The target is the ribosomal processing cysteine protease Prp from Clostridiaceae.

Target sequence: MIIIRVTRDQEKNIISYLVKGHADYAERGEDIVCASISILAQTAILALHEIAEIDIMYEVNDGHVFCKLPDDLSSDQREKARIILDTLYIGIKGTQGMYGRYIDLRDEEV

Starting nanobody, numbered sequentially along the chain: QVQLQESGGGLVQAGGSLRLSCAASGSIDEILLTGWYRQAPGKEREFVAAILRSGGTNYRDSVKGRFTISRDNAKNTVYLQMNSLKPEDTAVYYCAADAAGSDRLRHYWGQGTQVTVSS

In silico complex, binder last:
């Protein structure tokens, strides 16, 4: 089971996410569910840094991805982050549509 | 459930130093990120520094080189060493943590500790 938690502010913008665990769909190296969620979560980190130019706090290791937006974003950075993180969420929802018993996605409010 | 308690604030002259402590209790093995924020009267709360469970750190540009965040895992305490303090550093300093429980990712705040830097 992959546990995915998304935290939103009062305007419903994603401000942090956590991806942990393993899908146990197949063996490591062959698990397309793990690979799909991993690339989505890590691509979002890269895009926040390279495209939105945000100095994010993140942690990536085996079976664990955590990302948190800083509170002091410019309005340009906030708009880019919104697009990137909503795209991540759409990708996770799409993967969950195909492999729903392997993915536990929940939204949390601040 | 996570509880955060700040200590170490006070009055100090410009150029001086203070060390803030943030002691965590409760479900502390679920803390992913601990940070310090500050708020001066009439101003918005602003980020100061943060430390990941993995040890990675980040700082607000205006404090970089003067402030150091660190963690003592044996005491479940995060420290903010504030050197070369300026009157503009005067604020209430809040500890905050992001914690993952069994089914939630939660954000917790401490009560705050006053730091006053006199000229």
């Amino acid at each position: 089971m992959i546990i995915i938690r998304v935290t939103r502010d009062q305007e419903k913008n994603i401000i942090s996410y956590l991806v942990k665990g393993h899908a146990d769909y197949a063996e490591r190296g062959e698990d397309i569910v793990c690979a799909s969620i991993s690339i989505l979560a890590q691509t979002a980190i890269l895009a926040l840094h390279e495209i939105a130019e945000i100095d994010i706090m993140y942690e990536v290791n085996d079976g664990h991805v955590f990302c948190k937006l800083p509170d002091d974003l410019s309005s340009d950075q906030r708009e880019k982050a919104r697009i990137i993180l909503d795209t991540l969420y759409i990708g996770i929802k799409g993967t969950q549509g195909m492999y729903g018993r392997y993915i536990d996605l929940r939204d949390e409010e601040v | 459930q996570v509880q955060l308690q700040e200590s170490g604030g006070g009055l100090v002259q410009a150029g001086g130093s203070l060390r803030l402590s943030c002691a965590a209790s409760g479900s502390i093995d679920e803390i992913l990120l601990t940070g310090w924020y500050r708020q001066a009267p009439g101003k918005e709360r602003e980020f100061v520094a943060a430390i990941l469970r993995s040890g990675g750190t980040n700082y607000r540009d205006s404090v970089k080189g003067r402030f150091t965040i660190s963690r003592d895992n044996a005491k479940n305490t995060v420290y903010l060493q504030m050197n070369s303090l300026k009157p503009e550093d005067t604020a209430v300093y809040y500890c905050a943590a992001d914690a993952a429980g069994s089914d939630r990712l939660r954000h917790y705040w401490g009560q705050g500790t006053q730091v006053t830097v006199s000229s």

Every structure and binding outcome described here is a computed prediction, not a measurement.

What happens when the binder takes L32A in CDR1 and L105S in CDR3? Both leucines rest on target F66, and L32 also meets target H64. The variant ranks worse than its parent sequence, the best design so far, and cannot be placed reliably. Lost hydrophobic cover over F66 is a likely cause, though neither substitution can be blamed alone.

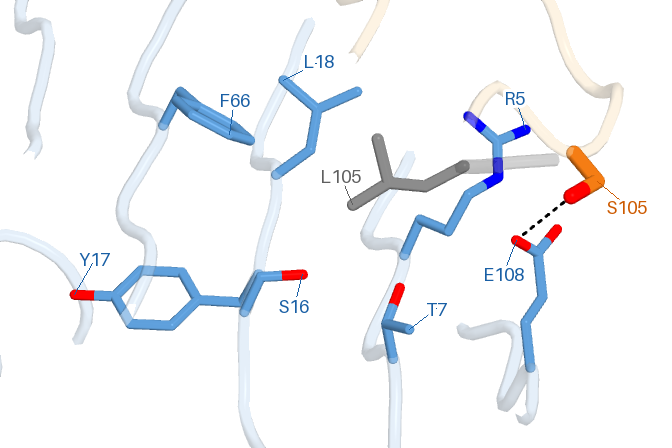
L105S, with the old side chain gray, the new one orange, and target residues including R5, L18 and F66 blue. Here and below, any dashes link polar atoms that lie close in one sampled model; some don't hold up in repeat predictions, and the text doesn't count them.

How does L33Q fare, given that this CDR1 leucine lies against target M57, F66 and K68? It comes out behind in the prediction, with no dependable binding position. A polar amide probably suits this largely greasy patch less well than leucine does.

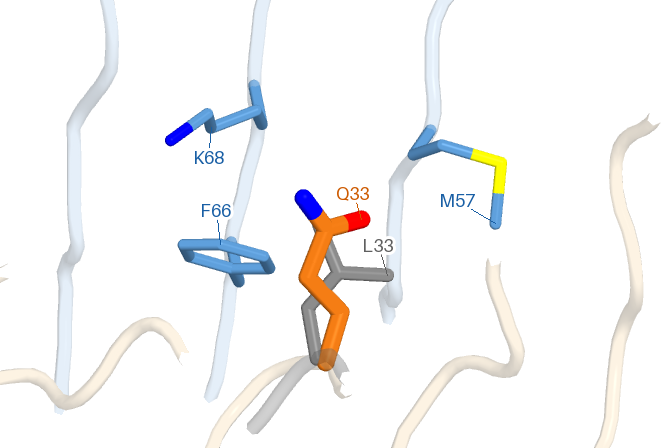
L33Q overlaid on the parent's pose, beside target M57, F66 and K68.

Binder D103 in CDR3 makes a backbone hydrogen bond to target R5, so what does D103W do? It ranks worse, and its placement is uncertain. The bulky indole may be hard to fit among the charged target residues nearby.

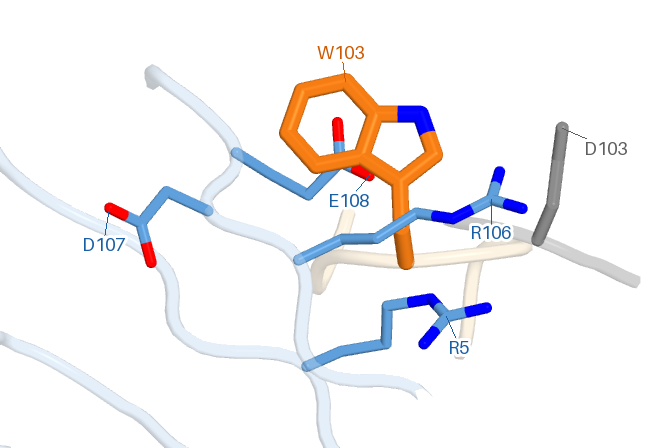
D103W overlaid on the parent's pose, near target R5, R106 and E108.

What about G101E with H107W, at CDR3 positions that only graze target K20 and K68, respectively? The pair falls behind the parent sequence in the prediction. No trustworthy complex emerges, so contacts cannot explain the result or separate the two substitutions.

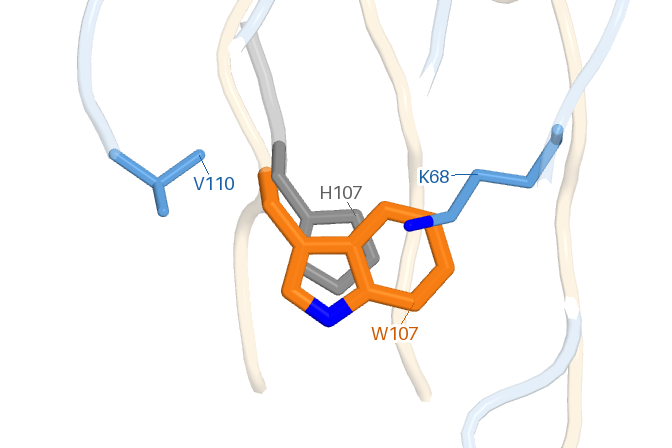
H107W with target K68 and V110.

Suppose two binder leucines become rings, through L52W and L105H? L52 in CDR2 contacts target M57, Y58 and F66, and L105 also leans on F66. This variant ranks worse and has no well-defined position on the target. Either ring might crowd the surface around F66.

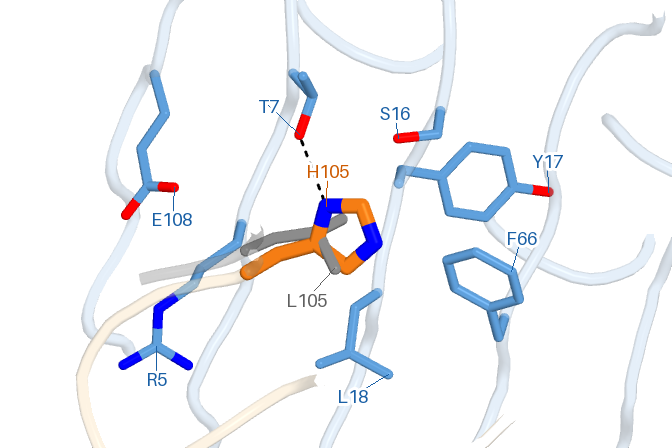
L105H among target residues including R5, L18 and F66.

Where does D103P land, again replacing the binder aspartate whose backbone bonds to target R5? The prediction puts it behind, without a reliable arrangement of the two chains. Proline restricts the backbone and lacks an amide hydrogen, either of which could disturb that bond.

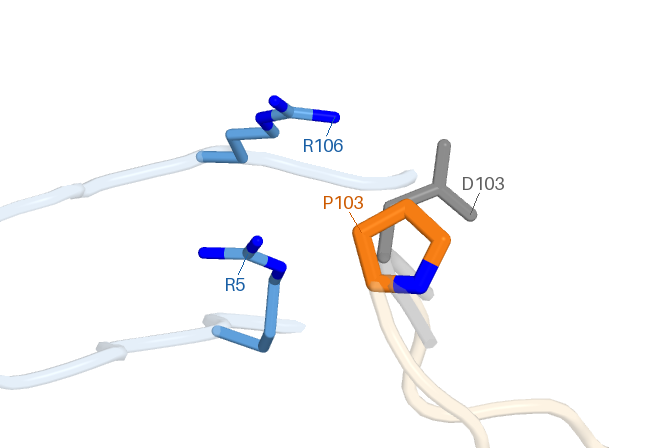
D103P with target R5 and R106.

What follows from N58Y in CDR2, where the asparagine touches target M57 and hydrogen-bonds to the backbone of target D55? The variant ranks better and becomes the parent sequence. The tyrosine lies across target D55, I56 and M57, while binder framework residue F47 gains contact with M57 and a backbone hydrogen bond to target D71. This broader coverage seems to outweigh binder L52 letting go of target M57 and Y58.

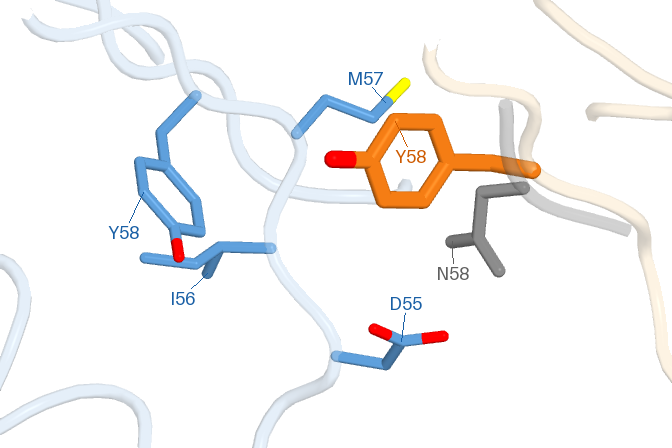
N58Y with target D55, I56, M57 and Y58.

Binder D98 in CDR3 sits against target K68 and forms a salt bridge with it, so how does D98F compare? It comes out behind in the prediction. The ring reaches target T7, S16, F66 and K68, but the salt bridge disappears and binder L105 shifts off F66. The added packing apparently does not repay those losses.

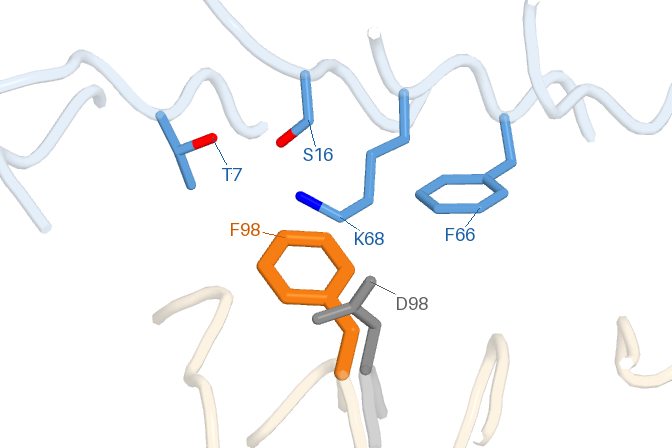
D98F with target T7, S16, F66 and K68.

What if binder L32, which rests on target H64 and F66, undergoes L32Y? The variant ranks far better, and the substitution is carried forward. Tyrosine keeps both contacts, adds target L18 and hydrogen-bonds to target K20. Nearby, target E59 trades a salt bridge with binder R53 for a hydrogen bond with binder S54. The ring probably fills this stretch of the target's sheet more completely than leucine.

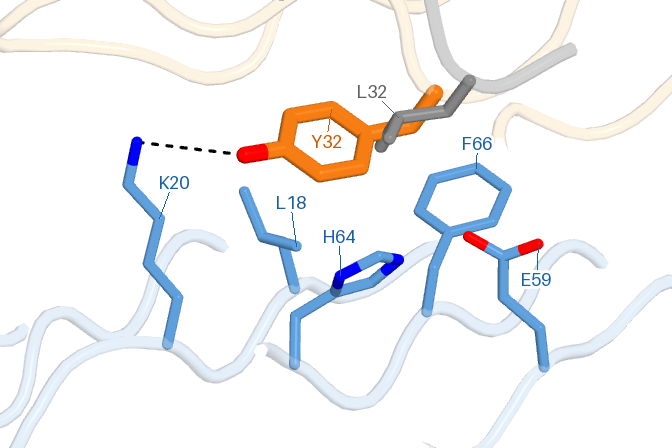
L32Y with target L18, K20, H64 and F66.

And Y32R, replacing the binder tyrosine that spans target L18, H64 and F66 and bonds to K20? It drops far behind in the prediction, with no credible docked position. Arginine gives up the ring and would bring a positive charge near target K20, both plausible penalties.

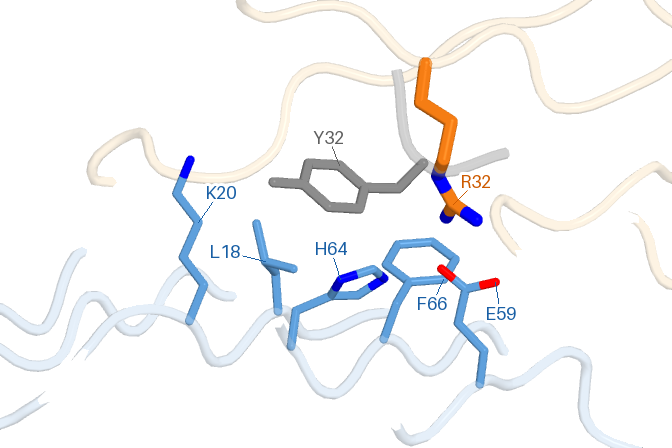
Y32R overlaid on the parent's pose, near target L18, K20, H64 and F66.

How does S54Q play out, where the CDR2 serine hydrogen-bonds to target E59 through both backbone and side chain? The ranking is about the same, and the parent sequence stays. Glutamine keeps the backbone bond and lies against E59, while binder R53 adds its own backbone bond to that residue. These gains may offset the lost hydroxyl bond.

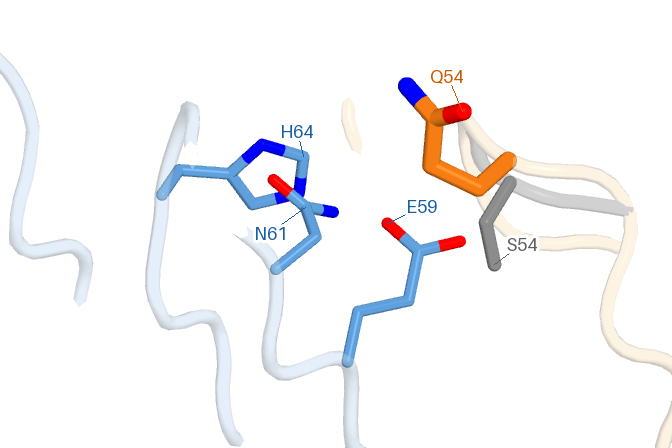
S54Q with target E59, N61 and H64.

What does removing a charge with D103N do at the binder's backbone link to target R5? The variant finishes roughly level in the prediction and is not kept. Asparagine preserves the link and adds a hydrogen bond to target R106, suggesting that this position does not need a negative charge.

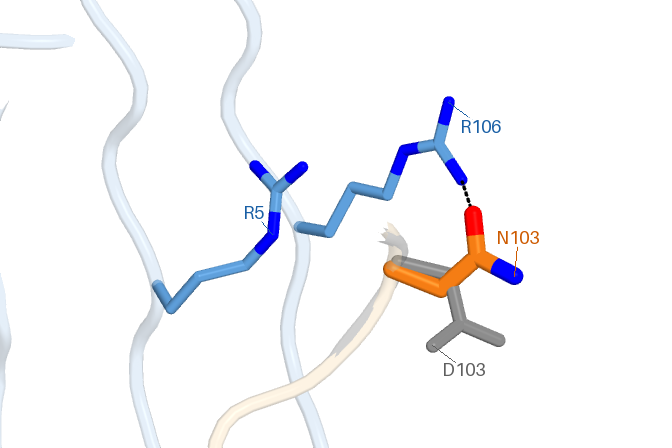
D103N with target R5 and R106.

How does Y32I compare with the binder tyrosine and its contacts to target L18, K20, H64 and F66? It ranks worse. Isoleucine still meets H64 and F66 but misses L18 and K20, much as leucine does. Reach and shape seem to matter here, beyond hydrophobicity alone.

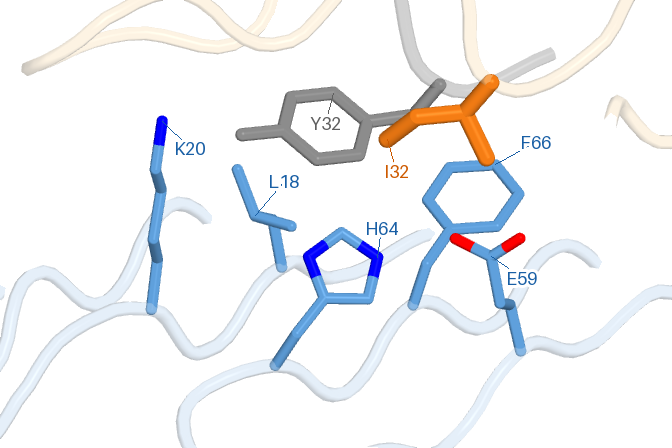
Y32I with target L18, K20, H64 and F66.

What comes of S54V, at the binder serine hydrogen-bonded to target E59? The parent sequence stays ahead in the prediction. Valine touches E59 but makes neither the side-chain nor the backbone bond. Since glutamine keeps the backbone bond and holds its rank, losing that bond may be the important difference.

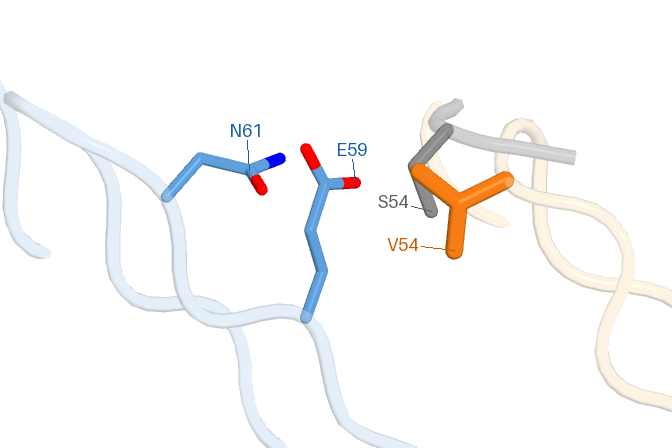
S54V with target E59 and N61.

Binder L105 now nestles against target R5, S16, Y17 and F66, so what is the effect of L105V? The variant ranks far worse. Valine touches target R5 and L18 but not F66, and contacts shift elsewhere: binder Y32 loses its bond to target K20, and binder D61 approaches the like-charged target D72. The shorter side chain may change how the whole nanobody sits.

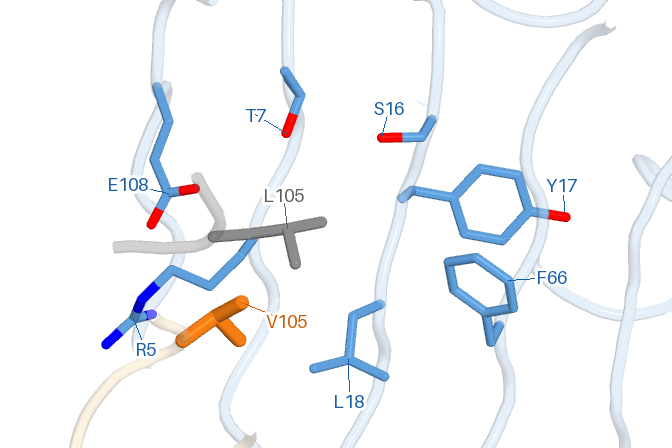
L105V among target residues including R5, S16, Y17, L18 and F66.

What about A100F, at a CDR3 alanine that just brushes target L18? It comes out ahead in the prediction and joins the parent sequence. Phenylalanine spreads over target I3, R5, L18 and K20, probably covering both the hydrophobic side chains and the carbon stems of the charged ones. Binder Y32 loses its hydrogen bond to K20, so that bond appears dispensable.

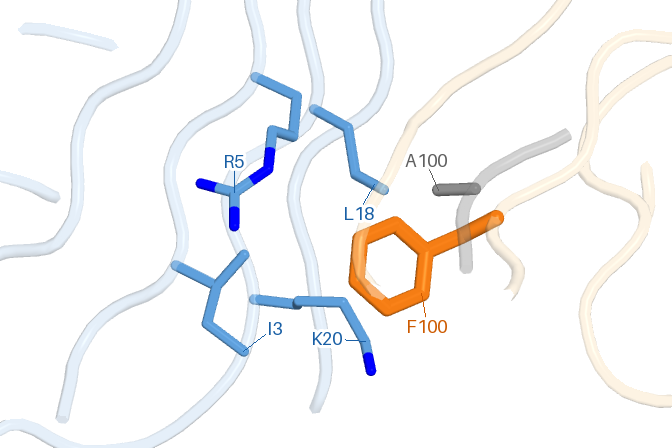
A100F with target I3, R5, L18 and K20.

How does F100I fare in place of the binder ring lying over target I3, R5, L18 and K20? It ranks far worse. Of those partners, isoleucine retains only L18. Like alanine, it seems too short to span this patch.

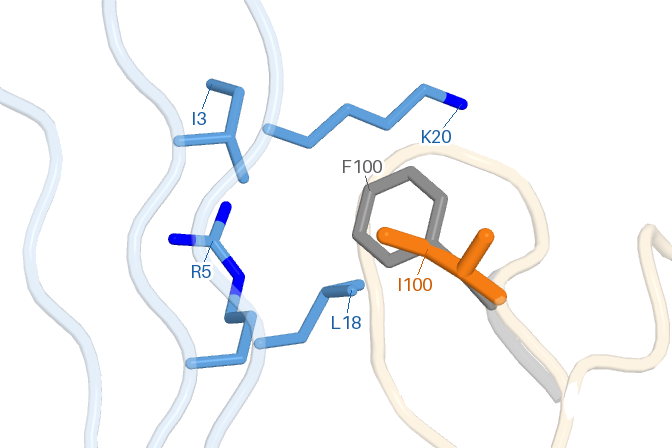
F100I with target I3, R5, L18 and K20.

What happens when R53Y and D103S arrive together? Binder R53 only skims target E59 and H64. Binder D103, besides its backbone bond to target R5, now forms salt bridges with target R5 and R106 but lies near the like-charged target D104. The variant ranks better, and both substitutions are kept. The tyrosine settles on target H64, while the serine bonds to R5 through both backbone and side chain. New ring packing or relief of charge repulsion could be responsible, but neither substitution is tested alone.

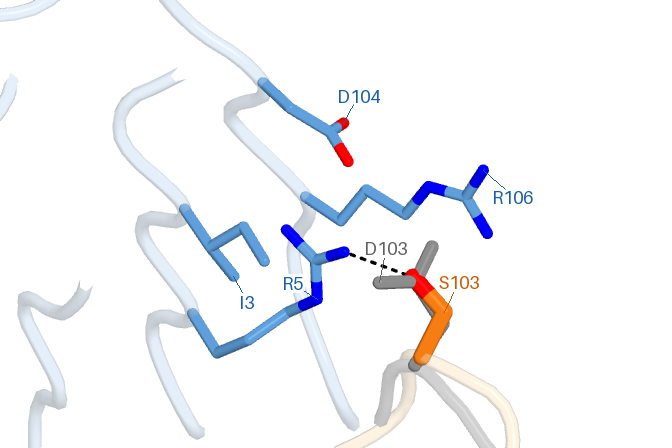
D103S with target I3, R5, D104 and R106.

The best design overall carries L32Y, R53Y, N58Y, A100F and D103S. It ranks far better than the start, and its interface is predicted with confidence.

Final sequence: QVQLQESGGGLVQAGGSLRLSCAASGSIDEIYLTGWYRQAPGKEREFVAAILYSGGTYYRDSVKGRFTISRDNAKNTVYLQMNSLKPEDTAVYYCAADAFGSSRLRHYWGQGTQVTVSS

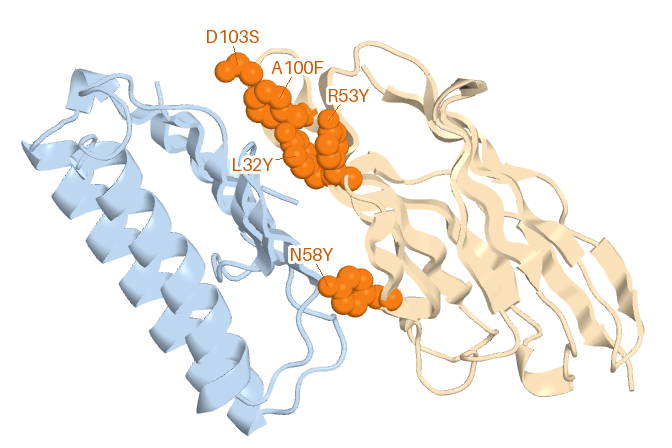
The final complex, with the target pale blue, the binder pale orange, and side chains that differ from the start as orange spheres.

The predictions favor a binder that covers the exposed face of the target's strands, around L18, M57 and F66, with well-fitted hydrophobic side chains. On the binder, that means tyrosine at 32 to span target L18, H64 and F66, tyrosine at 58 against target M57, and phenylalanine at 100 reaching target I3 and K20. Leucine remains the preferred residue at binder 33 and 105, and also at 52, although that position changes only as part of a pair.

Around this core, the predictions favor binder D98 paired with target K68, a polar residue at binder 54 that keeps the backbone bond to target E59, and a small polar residue at binder 103 that keeps the one to target R5. Tyrosine at binder 53 is supported only alongside S103. The binder substitutions to avoid are those that remove the rings at 32 or 100, shorten 105, make 33 polar, trade the salt bridge at 98 for bulk, put valine at 54, or place tryptophan or proline at 103.